An arginine at the start of a short helix marks this site on a DUF4258 domain-containing protein from Methylomonas. Beside it lies a patch of phenylalanine, isoleucine and methionine side chains, bordered by charged residues. The binder is an 87-residue minibinder. Every structure and binding outcome here comes from computation rather than experiment.

Target sequence: MTDSDALKILRECVADDGRVFFSKHAIERMIQRKITRPQVLLCLEKGKITESPCRDPKGDWRCTIEHYTAGSIVTVAVAIKHNNNGERTVIVTVF

Starting binder: NKKKKKKKNENLRFNKAEELIVKILQASPSTLTRLKRAFNRYFKDIDVEKLDSDDLFELLMEKQSDIINDPKKFDGLEKDVSRISSQ

The predicted pose of the binder on its target:
């Protein structure tokens, strides 16, 4: 999976009625760091990959995206999961 | 005027299912027990009280689309969680 392939999938997930899912850990980090859901979605939509997609031990594609917004940097680690009904993006953590 | 002020209420603008997760993360052990009992009224085919914390979060993640898209079925859940969490 290339960076371009991953970005296309991420942007389709953002656009397709909430195919972006937040893990427990990601929500904890968002509360701690005061990072909002719109900031995370904007990062997926407009950001750049800073860690290229690779398969994790679960077989998911993991990558990291970064975006400058409102004078700050938001960095998001995601897992792209593939099932019989298509791809979904799980937010693993935020920085 | 500075758009930065719009970030002010820090509600994080989570969706309804994500807000439930937030309340669970902030719950004391006794509050969590009450929350699980409330969830059983809305997930009757699952014994929520027997789920550990990780299984409960996985259930909510799996049911996220249903919670968002079927508010008539789940509208009371959000109110119950808010009431229980304020204790």
């Amino acid at each position: 999976m290339t960076d371009s392939d991953a970005l296309k999938i991420l942007r389709e997930c953002v656009a397709d009625d909430g195919r972006v899912f937040f893990s427990k850990h990601a929500i904890e980090r968002m509360i701690q760091r005061k990072i909002t859901r719109p900031q995370v979605l904007l990062c997926l939509e407009k950001g750049k990959i800073t860690e290229s997609p690779c398969r994790d031990p679960k077989g998911d594609w993991r990558c990291t995206i970064e975006h400058y917004t409102a004078g700050s940097i938001v960095t998001v680690a995601v897992a792209i999961k593939h099932n019989n009904n298509g791809e979904r993006t799980v937010i693993v953590t935020v920085f | 005027n500075k758009k930065k002020k719009k970030k002010k209420n820090e509600n994080l603008r989570f969706n309804k299912a994500e807000e439930l997760i937030v309340k669970i993360l902030q719950a004391s052990p006794s509050t969590l027990t009450r929350l699980k009992r409330a969830f059983n009224r809305y997930f009757k085919d699952i014994d929520v009280e027997k789920l550990d914390s990780d299984d409960l979060f996985e259930l909510l993640m799996e049911k996220q689309s249903d919670i968002i898209n079927d508010p008539k079925k789940f509208d009371g859940l959000e109110k119950d969680v808010s009431r229980i969490s304020s204790q």

In the starting model, a binder loop carrying Leu12, Arg13 and Phe14 runs past target Arg37. The binder's first helix contributes Glu18, Ile21, Val22 and Leu25 around target Ile27 and Ile31. From its third helix, Phe57 meets target Lys24, while Met61 and Gln64 rest on target Phe21. Each trial alters the working design, meaning the best binder so far.

## Trial 1: Position 18

With p.Glu18Asp, predicted binding is weaker. Binder Glu18 lies against target Phe22, Ile27 and Arg37 and forms a salt bridge with that arginine, whereas the variant cannot be placed reliably. Aspartate keeps the charge but is a methylene shorter, which suggests that reach matters here. Glu18 stays.

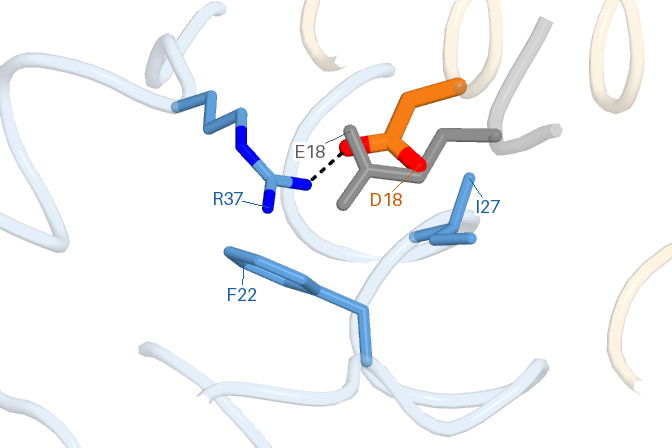
The p.Glu18Asp substitution, with the old side chain in gray, the new one in orange, and target Phe22, Ile27 and Arg37 in blue. These views use one predicted model apiece and draw its polar contacts as dashes; a bond that most other predictions lack is treated as absent in the text.

## Trial 2: Positions 13 and 25

The pair p.Arg13Gly + p.Leu25Ile greatly increases predicted affinity. In the binder loop, Arg13 leans on target Pro38, while its replacement only brushes target Arg37. In the first helix, Leu25 contacts target Lys24, Ile27 and Glu28, and Ile25 keeps the latter two in this model.

These contacts do not explain the gain. Glycine may relieve repulsion near target Arg37 or free the backbone, and branched isoleucine may fit better, but their effects cannot be separated. Both enter the working design.

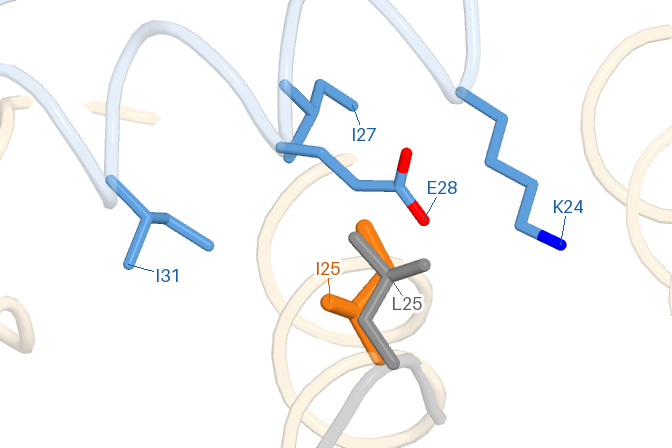
The p.Leu25Ile substitution beside target Lys24, Ile27, Glu28 and Ile31.

## Trial 3: Position 21

With p.Ile21Arg, the design is predicted to bind far better. Ile21, in the binder's first helix, sits against target Ile27, while Arg21 only grazes target Phe22 and Ile27.

The surrounding contacts change more. Binder Leu12 gains target Met30, binder Phe14 gains target Phe22, and binder Phe57 gains target Ile27, although binder Val22 loses target Ile31. The benefit is plausibly indirect, with other hydrophobic side chains settling more closely onto the patch. Arg21 is carried forward.

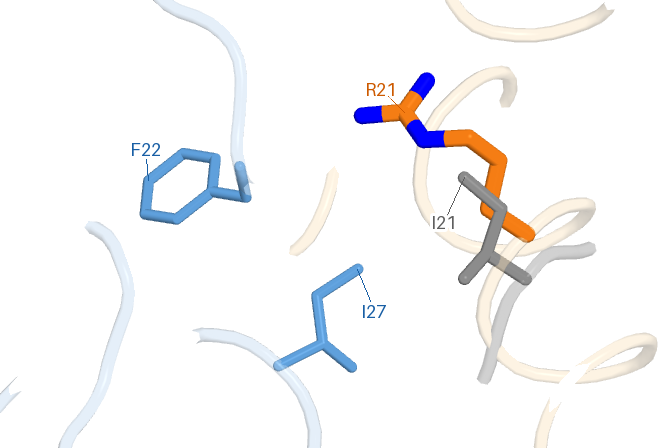
The p.Ile21Arg substitution with target Phe22 and Ile27.

## Trial 4: Positions 8 and 65

The predicted effect of p.Lys8Leu + p.Ser65Arg is strongly negative. Neither original residue has a persistent contact with the target. Leu8, in the loop, now skims target Ile31 and Lys34, and Arg65, in the third helix, forms a salt bridge with target Asp16.

Meanwhile, binder Phe14 gains target Arg37, but binder Leu12 loses target Met30. The new peripheral contacts may come at the expense of the central fit. Neither substitution is kept.

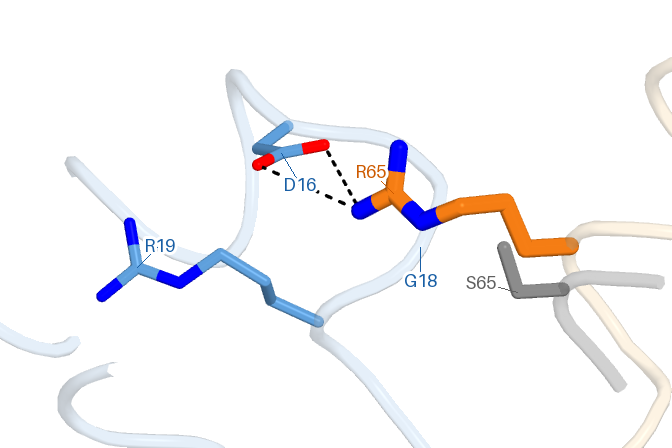
The p.Ser65Arg substitution near target Asp16, Gly18 and Arg19.

## Trial 5: Positions 8 and 25

Predicted affinity decreases with p.Lys8Leu + p.Ile25Leu. Position 8 makes no lasting contact as either residue. In the working design, Ile25 now touches target Lys24, Ile27 and Glu28, and returning to leucine loses Glu28. This hints that isoleucine's shape suits the target helix, though Leu8 could share the responsibility. The working design is unchanged.

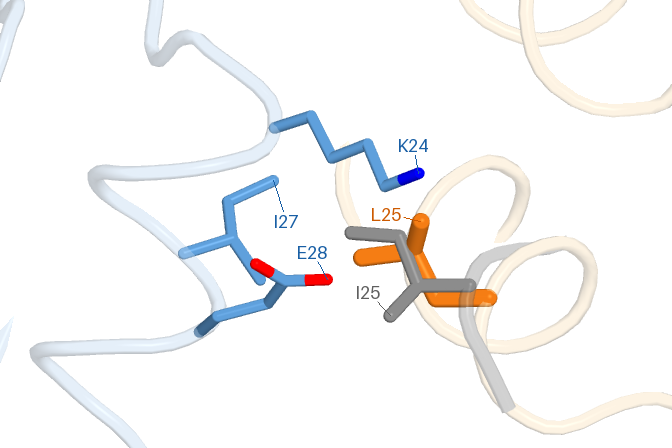
The p.Ile25Leu substitution against target Lys24, Ile27 and Glu28.

## Trial 6: Positions 18 and 57

The variant p.Glu18Asn + p.Phe57Gln is much less likely to bind, by the model. Binder Glu18 contacts target Phe22 and pairs with Arg37, while binder Phe57 covers target Ser23, Lys24 and Ile27. With both replaced by neutral amides, no dependable arrangement emerges. Losing the charge, the aromatic surface or both could account for this, and the pair is dropped.

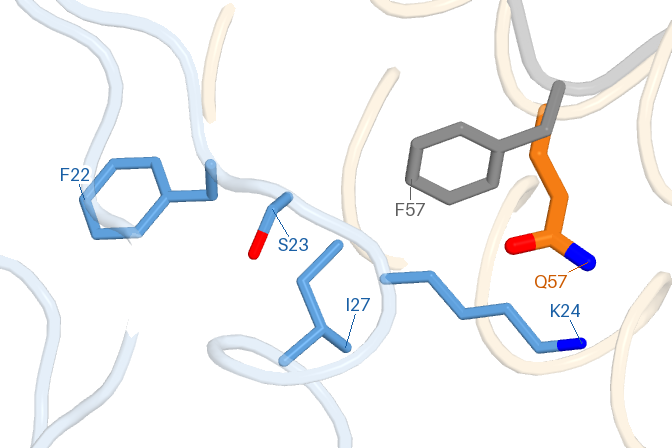
The p.Phe57Gln substitution, overlaid on the earlier design's pose, with target Phe22, Ser23, Lys24 and Ile27.

## Trial 7: Position 65

On its own, p.Ser65Arg makes predicted binding much weaker. Like the serine, this arginine finds no steady partner, so the salt bridge from trial 4 does not recur. The binder shifts, separating its Leu12 from target Met30 and its Phe14 from target Phe22.

Arg65 therefore causes a large predicted loss without Leu8, perhaps by disturbing how the loop sits on the hydrophobic patch. Ser65 remains.

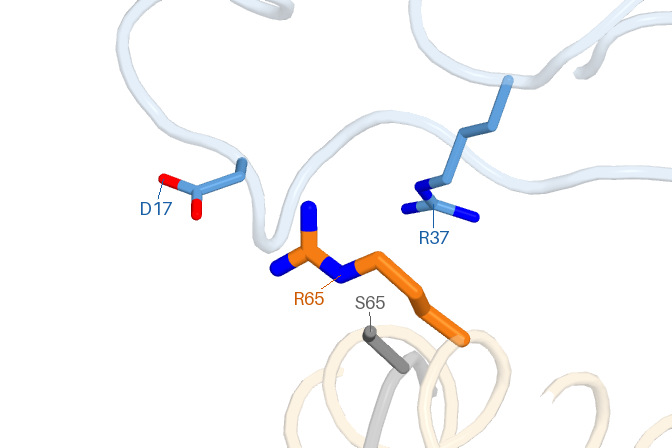
The p.Ser65Arg substitution, with the old binder superimposed on the new pose, and target Asp17 and Arg37.

## Trial 8: Position 12

Predicted affinity decreases sharply with p.Leu12Lys. Binder Leu12 nestles among target Met30, Ile31, Lys34 and Thr36, and its backbone hydrogen-bonds to the backbone of target Arg37. Lys12 loses that bond and makes only glancing contact with target Thr36 and Pro38. A positive charge is probably hard to accommodate in a partly nonpolar recess flanked by basic residues. Leu12 is retained.

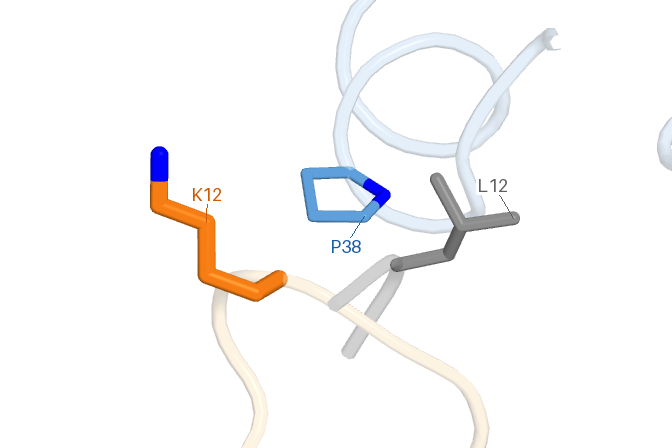
The p.Leu12Lys substitution, with the old binder superimposed on the new pose, and target Pro38.

## Trial 9: Positions 12 and 18

Combining p.Leu12Tyr + p.Glu18Gln gives a design predicted to bind far worse. Leu12's fit beside target Met30 and Ile31 and Glu18's salt bridge to target Arg37 give way to an uncertain placement. Tyrosine may be too bulky, and glutamine has glutamate's length without its charge. Either could be responsible, and neither is adopted.

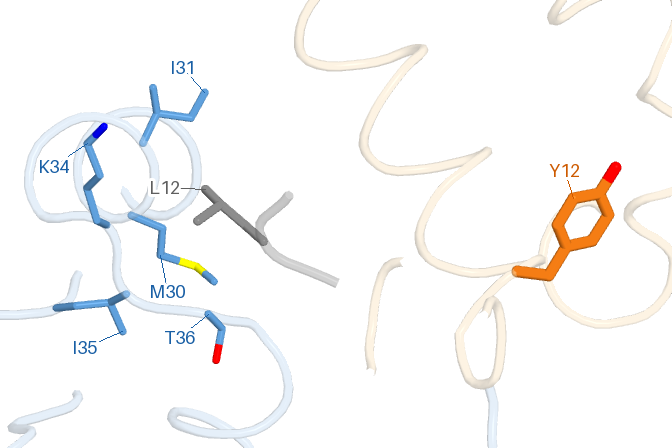
The p.Leu12Tyr substitution, overlaid on the earlier design's pose, with target Met30, Ile31, Lys34, Ile35 and Thr36.

## Trial 10: Position 13

The substitution p.Gly13Asp has a large negative predicted effect. Binder Gly13 only lightly touches target Arg37, yet the aspartate variant has no trustworthy bound model. An acid near an arginine might look attractive, but this position directly follows Leu12 and its backbone hydrogen bond. The loop may need glycine's small size or conformational freedom, so charge alone is a poor guide. Gly13 stays.

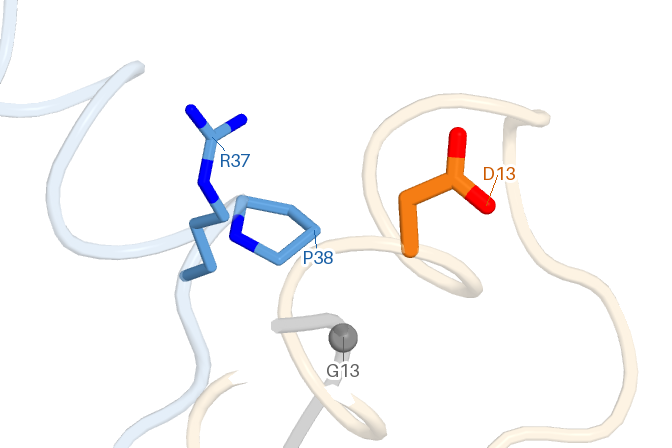
The p.Gly13Asp substitution, overlaid on the earlier design's pose, beside target Arg37 and Pro38.

## Trial 11: Positions 12 and 18

Predicted binding is far weaker for p.Leu12Ala + p.Glu18Val, and the binder's position becomes uncertain. Alanine lacks most of the side chain that reaches target Met30 and Ile31, while valine cannot form Glu18's salt bridge with target Arg37. Both are plausible causes, with unknown shares. The pair is discarded.

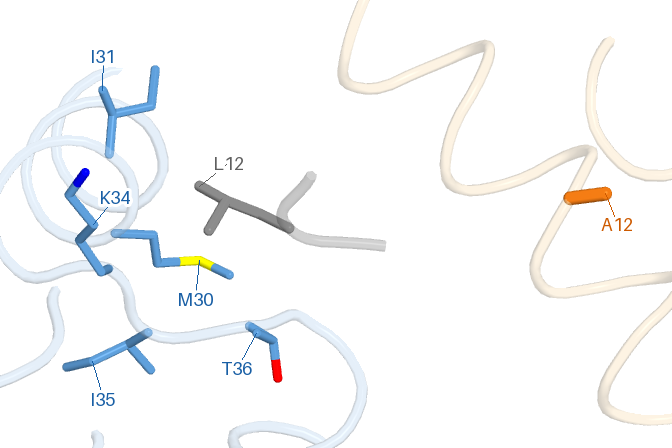
The p.Leu12Ala substitution, overlaid on the earlier design's pose, with target Met30, Ile31, Lys34, Ile35 and Thr36.

## Trial 12: Positions 12 and 57

With p.Leu12Phe + p.Phe57Leu, the model makes binding much less likely. The original residues meet target Met30 and Ile31 from the loop, and target Ser23, Lys24 and Ile27 from the third helix. The variant has no convincing placement, although both positions remain hydrophobic. Shape apparently matters too: a ring may crowd position 12, or leucine may cover too little at 57. Neither is carried forward.

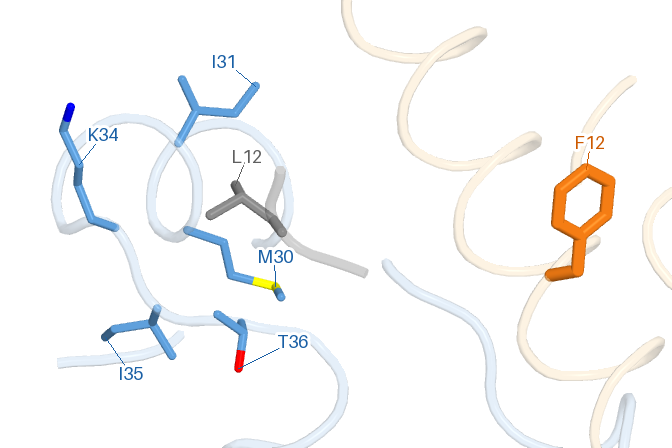
The p.Leu12Phe substitution, overlaid on the earlier design's pose, among target Met30, Ile31, Lys34, Ile35 and Thr36.

## Trial 13: Positions 10 and 12

The loop variant p.Glu10Phe + p.Leu12Ala is predicted to bind worse. Ala12 keeps the backbone hydrogen bond to target Arg37 but loses leucine's side-chain contacts. Glu10 has no regular partner, whereas Phe10 reaches target Ile31, Lys34 and Ile35.

The ring thus covers some of the surface that leucine vacates. That may soften the loss, although alanine is not tested alone. The working design keeps Glu10 and Leu12.

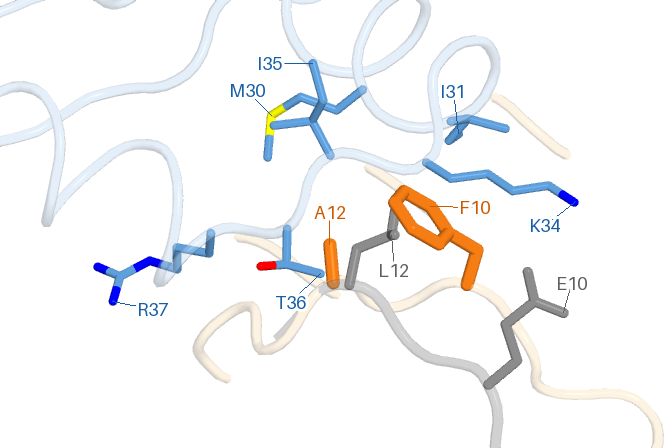
The p.Glu10Phe + p.Leu12Ala substitutions with target Met30, Ile31, Lys34, Ile35, Thr36 and Arg37.

## Trial 14: Position 13

With p.Gly13Pro, predicted affinity decreases steeply. Glycine's faint contact with target Arg37 gives way to a complex that cannot be modelled with confidence. Proline restricts the backbone and removes its amide hydrogen. Together with the aspartate result, this supports the inference that the loop needs a small, flexible residue here. Gly13 is kept.

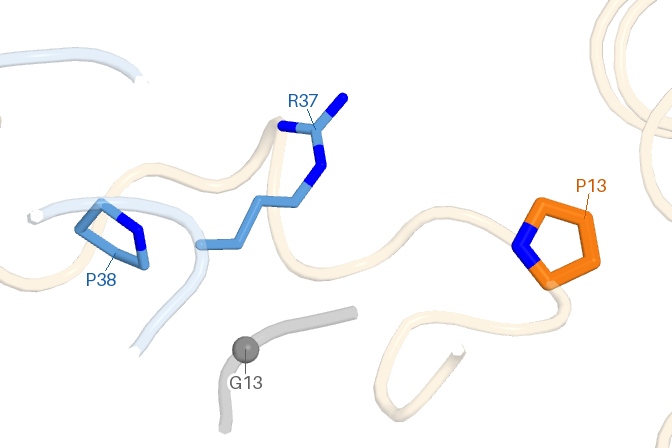
The p.Gly13Pro substitution, overlaid on the earlier design's pose, near target Arg37 and Pro38.

## Trial 15: Positions 12 and 54

For p.Leu12Val + p.Asp54Phe, the predicted effect is heavily negative, and no reliable binding arrangement is found. Valine is shorter than leucine and may not span the recess between target Met30 and Thr36. Asp54, in the binder's third helix, forms a salt bridge with target Lys24 that phenylalanine cannot make. The two costs cannot be disentangled, and both substitutions are left behind.

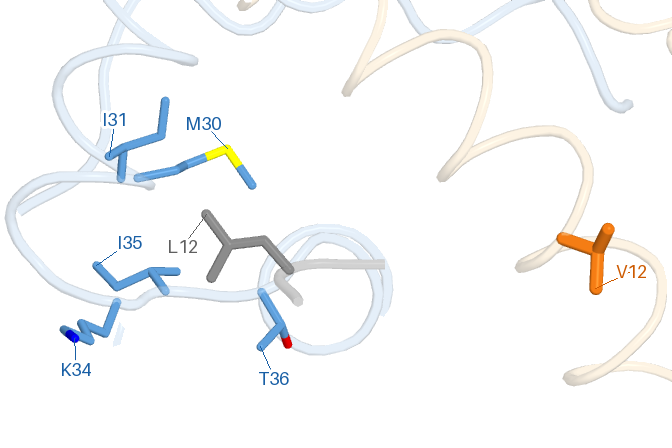
The p.Leu12Val substitution, overlaid on the earlier design's pose, with target Met30, Ile31, Lys34, Ile35 and Thr36.

## Trial 16: Position 51

The variant p.Leu51Met is predicted to bind much worse. Leu51 lies in a binder loop with no consistent target contact, yet methionine leaves the binder's placement unresolved. The contacts offer no explanation, though an effect on the binder's own fold is possible. Leu51 remains.

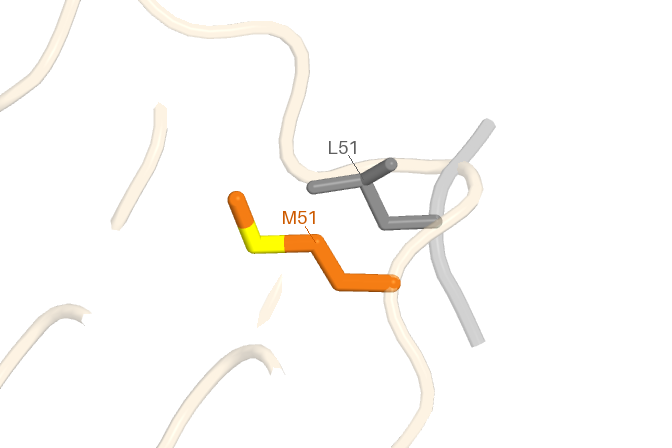
The p.Leu51Met substitution, with no target residue near enough to be drawn.

## What the target wants from a binder

The best design overall comes from trial 3 and carries p.Arg13Gly + p.Ile21Arg + p.Leu25Ile. Its predicted binding is far stronger than the starting binder's, and its interface is modelled with confidence.

Final binder: NKKKKKKKNENLGFNKAEELRVKIIQASPSTLTRLKRAFNRYFKDIDVEKLDSDDLFELLMEKQSDIINDPKKFDGLEKDVSRISSQ

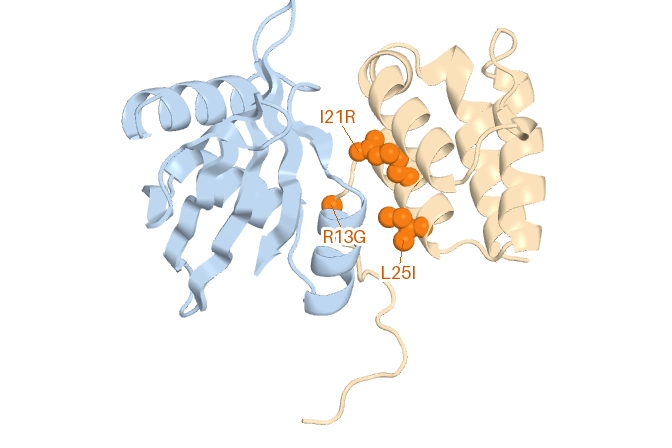
The whole final complex, with the target in pale blue, the binder in pale orange, and side chains that differ from the start as orange spheres.

The predictions favor a binder that engages target Arg37 through both a backbone hydrogen bond from position 12 and a salt bridge from position 18, where the acid should have glutamate's reach. They also favor closely fitted hydrophobic side chains: Leu12 against target Met30 and Ile31, Phe14 over target Phe22, Ile27 and Met30, and Ile25 and Phe57 around target Lys24 and Ile27. At the margins, binder Asp54 pairs with target Lys24, binder Met61 and Gln64 rest on target Phe21, and Gln64 hydrogen-bonds to the backbone of target Val20. Of these positions, only 12 and 18 are tested by single substitutions, so the other preferences are less certain.

Residues with little direct contact matter as well. The models prefer glycine at binder position 13 and arginine over isoleucine at 21. They disfavor lysine at 12, aspartate or proline at 13, a shorter acid at 18, methionine at 51 and arginine at 65. Every combination that replaces Leu12 or Glu18 also lowers predicted affinity, making those the first contacts to preserve.